The binder covered a surface near the N-terminus of its target, a Rieske domain-containing protein from Bacteroidota, where two strands and a short helix presented a hydrophobic patch rimmed by charged side chains. All structures and effects on binding were computed, not measured.

Target sequence: MEWIKIFESSSRAEEVLKENHPRLLMVREKRICIVKREGKIYAVQNSCTHSAGSLHLGTINFKGELVCPQHQYQFNLKTGRENSQRSADLECYPIRESDDGVFIGI

Starting nanobody, numbered sequentially along the chain: QVQLAESGGGLVQPGGSLRLSCSASGGIESFFSTGWYRQAPGKQRELVASIYNSPSGTTNYADSVKGRFTISRDNVEKRVYLEMNNLKPEDTAVYYCNAWRDLEQYWGQGTQVTVSS

Predicted starting complex, target first:
Amino acid sequence: MEWIKIFESSSRAEEVLKENHPRLLMVREKRICIVKREGKIYAVQNSCTHSAGSLHLGTINFKGELVCPQHQYQFNLKTGRENSQRSADLECYPIRESDDGVFIGI
Amino acid sequence: QVQLAESGGGLVQPGGSLRLSCSASGGIESFFSTGWYRQAPGKQRELVASIYNSPSGTTNYADSVKGRFTISRDNVEKRVYLEMNNLKPEDTAVYYCNAWRDLEQYWGQGTQVTVSS
Repeated sequence: MEWIKIFESSSRAEEVLKENHPRLLMVREKRICIVKREGKIYAVQNSCTHSAGSLHLGTINFKGELVCPQHQYQFNLKTGRENSQRSADLECYPIRESDDGVFIGI
Repeated sequence: QVQLAESGGGLVQPGGSLRLSCSASGGIESFFSTGWYRQAPGKQRELVASIYNSPSGTTNYADSVKGRFTISRDNVEKRVYLEMNNLKPEDTAVYYCNAWRDLEQYWGQGTQVTVSS
């Protein structure tokens, strides 16, 4: 697993990432969905495991689940698990925040 | 405002070598990814090589340039380089520096590379 710096600092990440607003990150030909929620940054695969829909185009519901825009499948940001286990878990990528930056583990 | 600047393009004969350089206002080291794209007349812009901000300096290359081109990052000189060896006429294109920071993509204005007898 390799750590790649994606923001220069936690402060910079706070300026760029809006609460509960999924964003697309492209690293090493991987499409990754990034979400900031309640002071934490989560990273999961961007492809919905049901329909291959793009999760960064979805929403975060009031429970904090990532909702696919195509068929409204709901995924836990911490585990990648789909709420009813109707489809495979999302791959999750670890995030490390420090004074020296924000890093994603690939 | 971020500005990327390329240099090192030119005319060379087949089999020759060139070294492209890219720098950024505010420093290239602040970008998590830097790379090179190229666009030949009548073709779409294509990835040539990229390098990521990581301890190992992870790199990625298009198949067409593997073994001939080397991307590198110099944090002291604050530049990203593309060493191009064994150049072929097919490598003729405008080469653009590309960089990613804060989930945003930035481009240079391009430098012409022409490989011709």

The binder's CDR2 lay along the target's first strand, around Glu2, Ile4 and Lys5. Phe32 of CDR1 rested on target Lys5, Ile6 and Leu25, while CDR3 reached Phe7, Arg12 and Arg23. This was the first working design.

In the F32E+N53W+T58Y variant, the predicted hold on the target was weaker, and no reliable pose emerged. The mutations put a charge where Phe32 had met hydrophobic target residues and enlarged the CDR2 side chains beside Lys5 and Glu2. Their effects could not be separated.

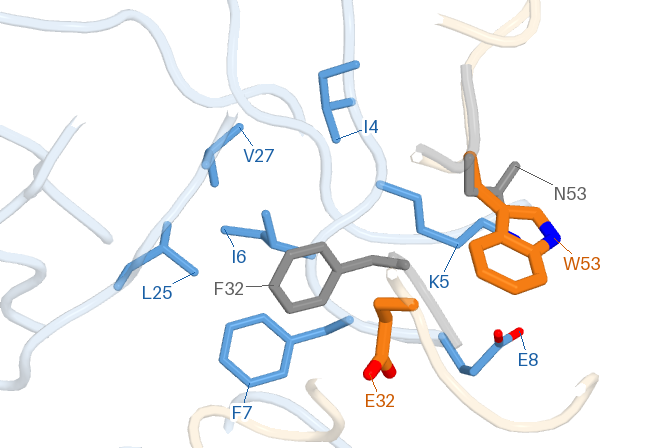
F32E and N53W near target Lys5, Ile6 and Leu25, with old side chains gray, new ones orange and target residues blue. These views use one predicted model apiece and draw its polar contacts as dashes; some don't hold up in repeat predictions, and the text doesn't count them.

Y52R was predicted to bind more weakly than the working design. Tyr52 of CDR2 had packed against target Ile4, Val27 and Arg28 and hydrogen-bonded to the Arg28 backbone. Arginine gave no dependable pose, perhaps because it lacked the ring and brought positive charge toward Arg28.

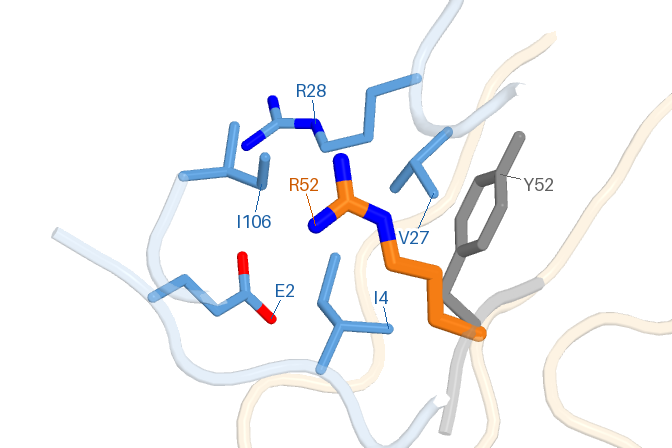
Y52R laid onto the earlier pose, near target Ile4, Val27 and Arg28.

The F32I candidate bound about the same in the model and was not kept. Isoleucine retained target Lys5 and Ile6 but lost Leu25, suggesting that the aromatic ring was dispensable.

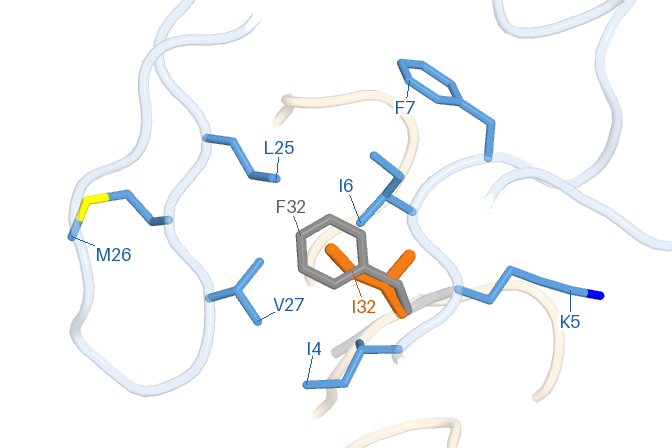
F32I beside target Lys5, Ile6 and Leu25.

With N53W+S56N+R101Y, the computed hold was essentially unchanged. Trp53 preserved the backbone hydrogen bond to target Lys5, which needs no particular side chain, and added packing there. Asn56 gave up serine's hydrogen bond to Glu2, and Tyr101 in CDR3 only grazed Arg12. The working design stayed.

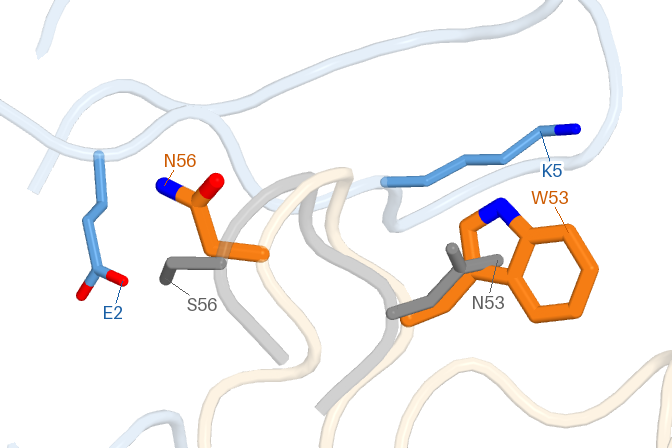
N53W and S56N with target Glu2 and Lys5.

S30Y+G57P+D102E was expected to bind about as strongly as the working design and was set aside. Glu102 in CDR3 kept aspartate's salt bridge to target Arg12 and its packing on Phe7, while the Val16 contact passed to binder Leu103. Either acid seemed to serve. Tyr30 and Pro57 made little or no contact.

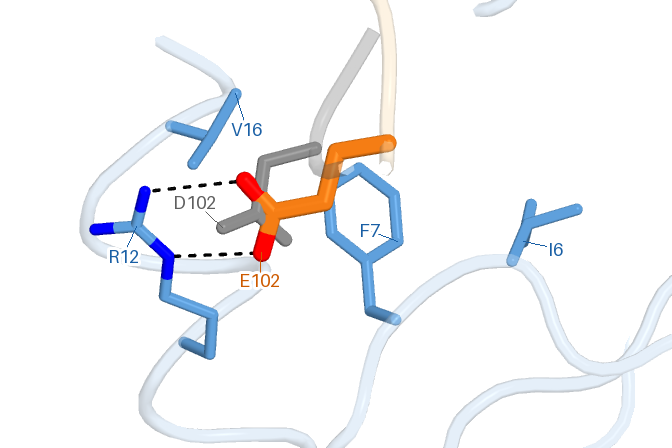
D102E near target Phe7, Arg12 and Val16.

T34I bound better in the prediction and became the working design. Neither side chain at this CDR1 position held a contact with the target. Binder Phe32 traded target Lys5 for Ile4, and framework Asn60 gained packing on Arg28, so the benefit was probably indirect.

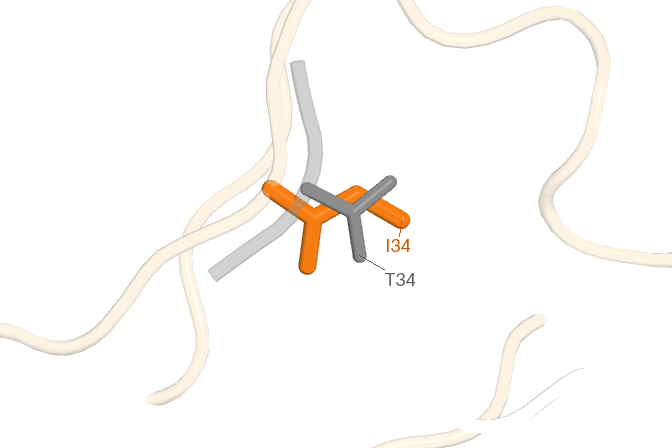
T34I, with no target residue close enough to draw.

For S56T+G57S+W100S, the modelled hold was weaker. Thr56 still hydrogen-bonded to target Glu2, and position 57 stayed out of contact. Shrinking CDR3's Trp100 removed its packing on Met26, a plausible but unisolated cause.

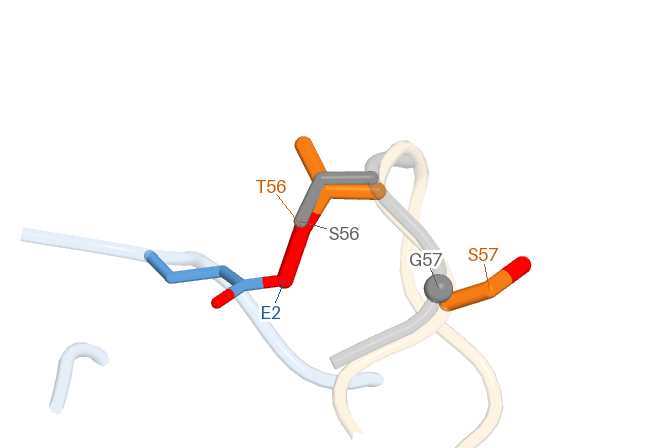
S56T and G57S near target Glu2.

S54A+T58H+D102L was predicted to bind far more weakly than the working design. Binder Ser54 and Thr58 had both hydrogen-bonded to target Glu2, and Asp102 had paired with Arg12. All three links disappeared and the pose shifted, leaving Leu102 on Ile6 and Leu25. The polar contacts may have held the binder in register.

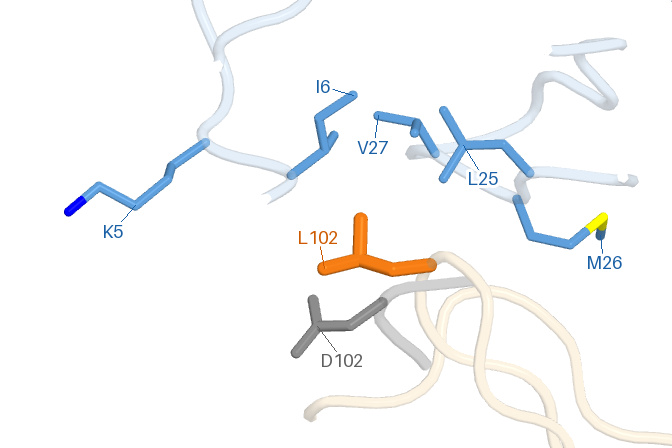
D102L near target Ile6, Leu25 and Met26, with the old binder laid onto the new pose.

F31Y improved predicted binding and was carried forward. Neither ring at this CDR1 position touched the target steadily. A backbone hydrogen bond appeared between binder Leu103 and target Arg23, but the contacts did not explain how the added hydroxyl helped.

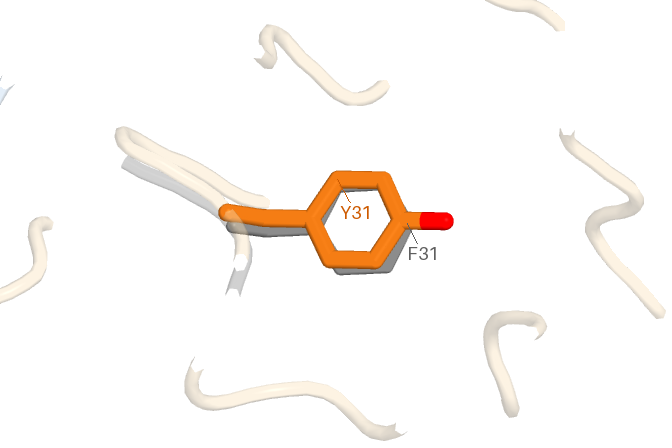
F31Y, with no target residue within drawing range.

In the E29D+S30G+F32A variant, the computed hold was stronger, making it the working design. Binder Glu29 had only brushed target Glu8, whereas Asp29 formed a salt bridge with Lys5, despite lying near Glu8's like charge. Gly30 largely let go of Glu8, and Ala32 kept only Ile6 from phenylalanine's broad hydrophobic footprint. Elsewhere, binder Arg101 paired with Glu8, Asn60 hydrogen-bonded to target Glu29 and Trp100 packed on Met26, while Tyr52 and Leu103 lost their hydrogen bonds. A trimmer CDR1 may have let the charges pair up, though no single mutation could be credited.

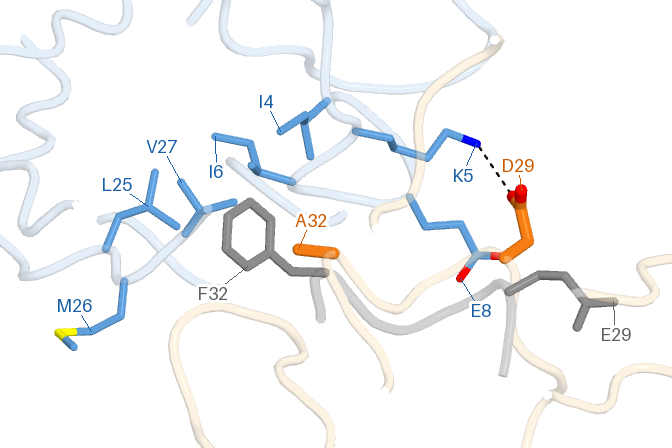
F32A and E29D near target Lys5, Ile6 and Glu8.

Y52P+N53Y+D102L was expected to bind far more weakly than the working design, and its placement was uncertain. It removed the ring packed on target Ile4 and Arg28 and the acid paired with Arg12. Proline might also have distorted the backbone beside position 53's bond to Lys5.

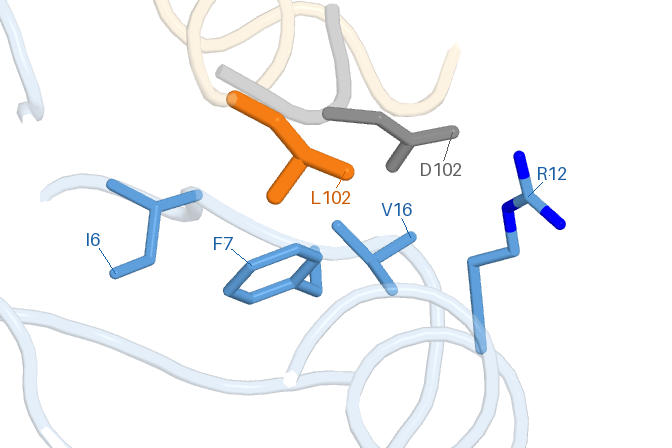
D102L laid onto the earlier pose, near target Phe7, Arg12 and Val16.

Y52K+N53G+S56D bound much worse in the model, again without a trustworthy pose. Lysine brought positive charge toward target Arg28, glycine removed the side chain resting on Lys5, and aspartate faced Glu2 with a like charge. Any of these could have contributed.

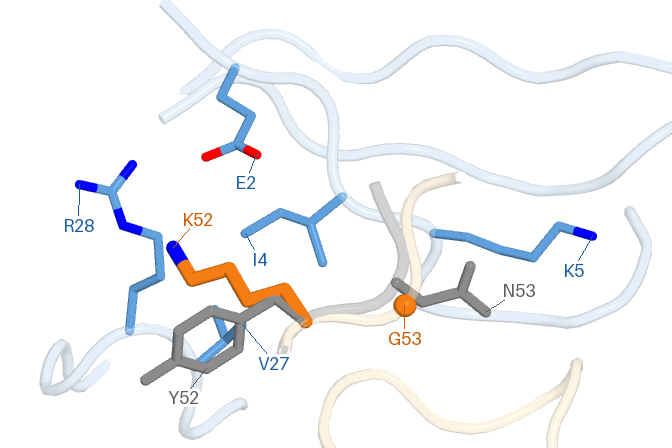
Y52K and N53G laid onto the earlier pose, near target Ile4, Lys5 and Arg28.

With S56T alone, the predicted hold was about the same, and the mutation was not adopted. Threonine's hydroxyl kept the bond to target Glu2. This suggested that the earlier S56T+G57S+W100S loss came from the other two mutations.

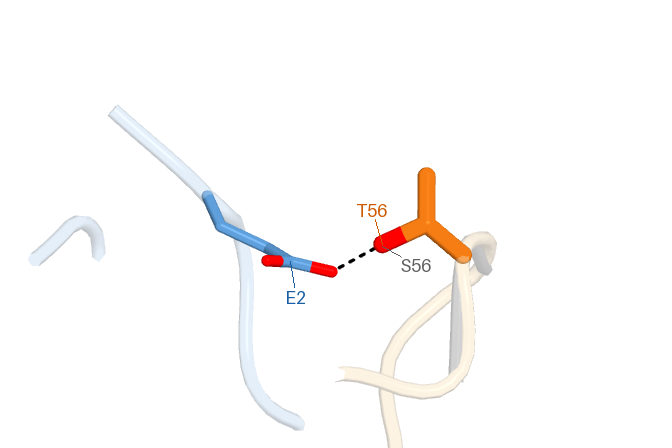
S56T beside target Glu2.

Y31R+T58S+L103F was computed to bind far more weakly than the working design, with no settled pose. Binder Tyr31 had only skimmed target Lys5, and serine retained the hydroxyl that position 58 offered Glu2. Leu103 had nestled among Phe7, Arg23 and Leu25, where phenylalanine may have been too bulky, although Arg31 could also have been repelled by Lys5.

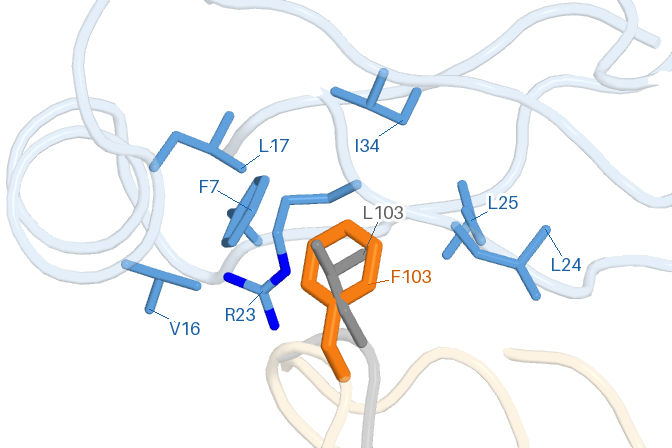
L103F among target Phe7, Val16, Arg23 and Leu25.

Y52N bound worse in the prediction. Asparagine still reached target Ile4 but lost Arg28, and a new backbone hydrogen bond between binder Thr58 and Glu2 did not compensate. Together with Y52R, this suggested that the site preferred a broad ring.

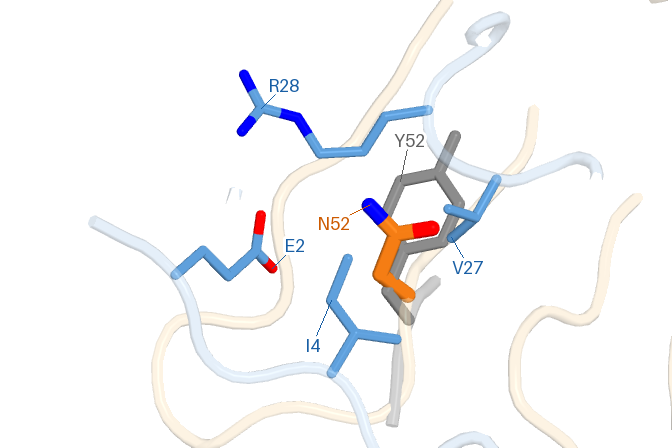
Y52N near target Ile4 and Arg28.

In the S54K variant, the modelled hold was far weaker. Serine had hydrogen-bonded to target Glu2 and fitted against Ile4. Lysine, although opposite in charge to Glu2, lost both contacts and merely grazed Lys5. Binder Pro55 moved against target Trp3 and Phe103, and Asp29 lost its salt bridge. The site probably needed a small hydrogen-bond donor.

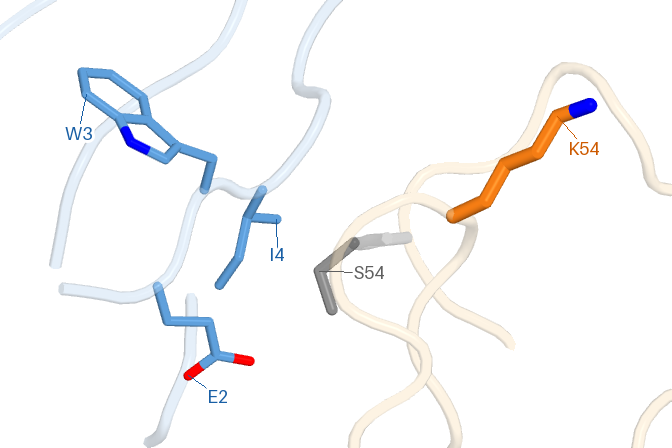
S54K beside target Glu2, Trp3 and Ile4.

N53Y+S54Y+D102V was predicted to bind much more weakly than the working design and could not be placed reliably. A large ring had been tolerated at binder position 53, so the likelier causes were crowding at Ser54's site by target Glu2 and loss of the Arg12 salt bridge.

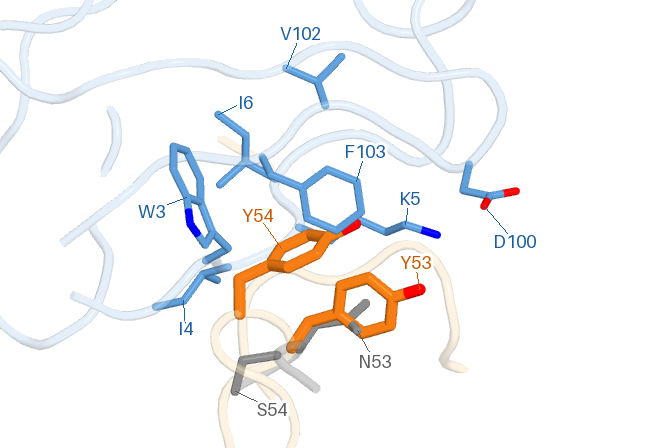
S54Y and N53Y laid onto the earlier pose, near target Trp3, Ile4 and Lys5.

S56K bound about the same in the model and was dropped. Lysine lost the hydrogen bond to target Glu2 and hardly touched it, so that bond appeared to matter little.

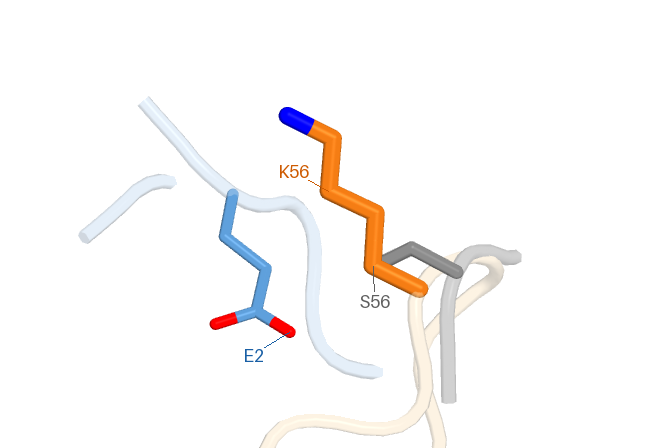
S56K near target Glu2.

With S56A+T58S+Q105E, the computed hold was stronger, and all three mutations were kept. Ala56 packed against target Glu2 instead of hydrogen-bonding to it. Ser58 exchanged threonine's packing for an additional, backbone hydrogen bond to Glu2, while CDR3 position 105 remained out of contact. Binder Asp29 also gained packing on Lys5, and Leu103 on Val16. Smaller side chains may have settled CDR2 more closely around Glu2, but no mutation was tested alone.

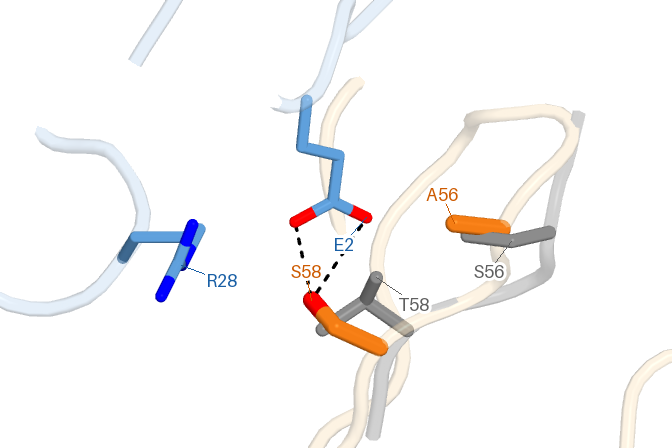
T58S and S56A with target Glu2 and Arg28.

This candidate was the best overall, carrying E29D+S30G+F31Y+F32A+T34I+S56A+T58S+Q105E. It was predicted to bind far better than the start, with a confidently modelled interface.

Final sequence: QVQLAESGGGLVQPGGSLRLSCSASGGIDGYASIGWYRQAPGKQRELVASIYNSPAGSTNYADSVKGRFTISRDNVEKRVYLEMNNLKPEDTAVYYCNAWRDLEEYWGQGTQVTVSS

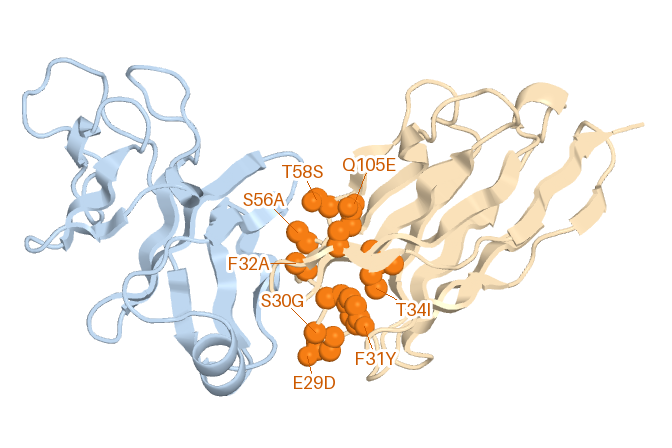
The final complex, with the target pale blue, the binder pale orange and side chains that differ from the start as orange spheres.

The predictions favored a binder whose CDR2 fitted closely along the target's first strand: tyrosine at 52 against Ile4 and Arg28, a backbone bond from 53 to Lys5, and small hydroxyl side chains at 54 and 58 for Glu2. Position 56 was permissive, and 32 did not need a ring. In CDR3 they favored an acid at 102 for target Arg12 and, less directly tested, leucine at 103 on the Phe7 and Leu25 patch and tryptophan at 100 on Met26. Binder Asp29, Arg101 and Glu104 matched the rim charges of Lys5, Glu8 and Arg23, while Tyr31 and Ile34 helped without steady contact. The clearest things to avoid were replacing Tyr52 and putting a long side chain at 54. Hydrophobic residues at 102 also fared badly, though only ever alongside other mutations.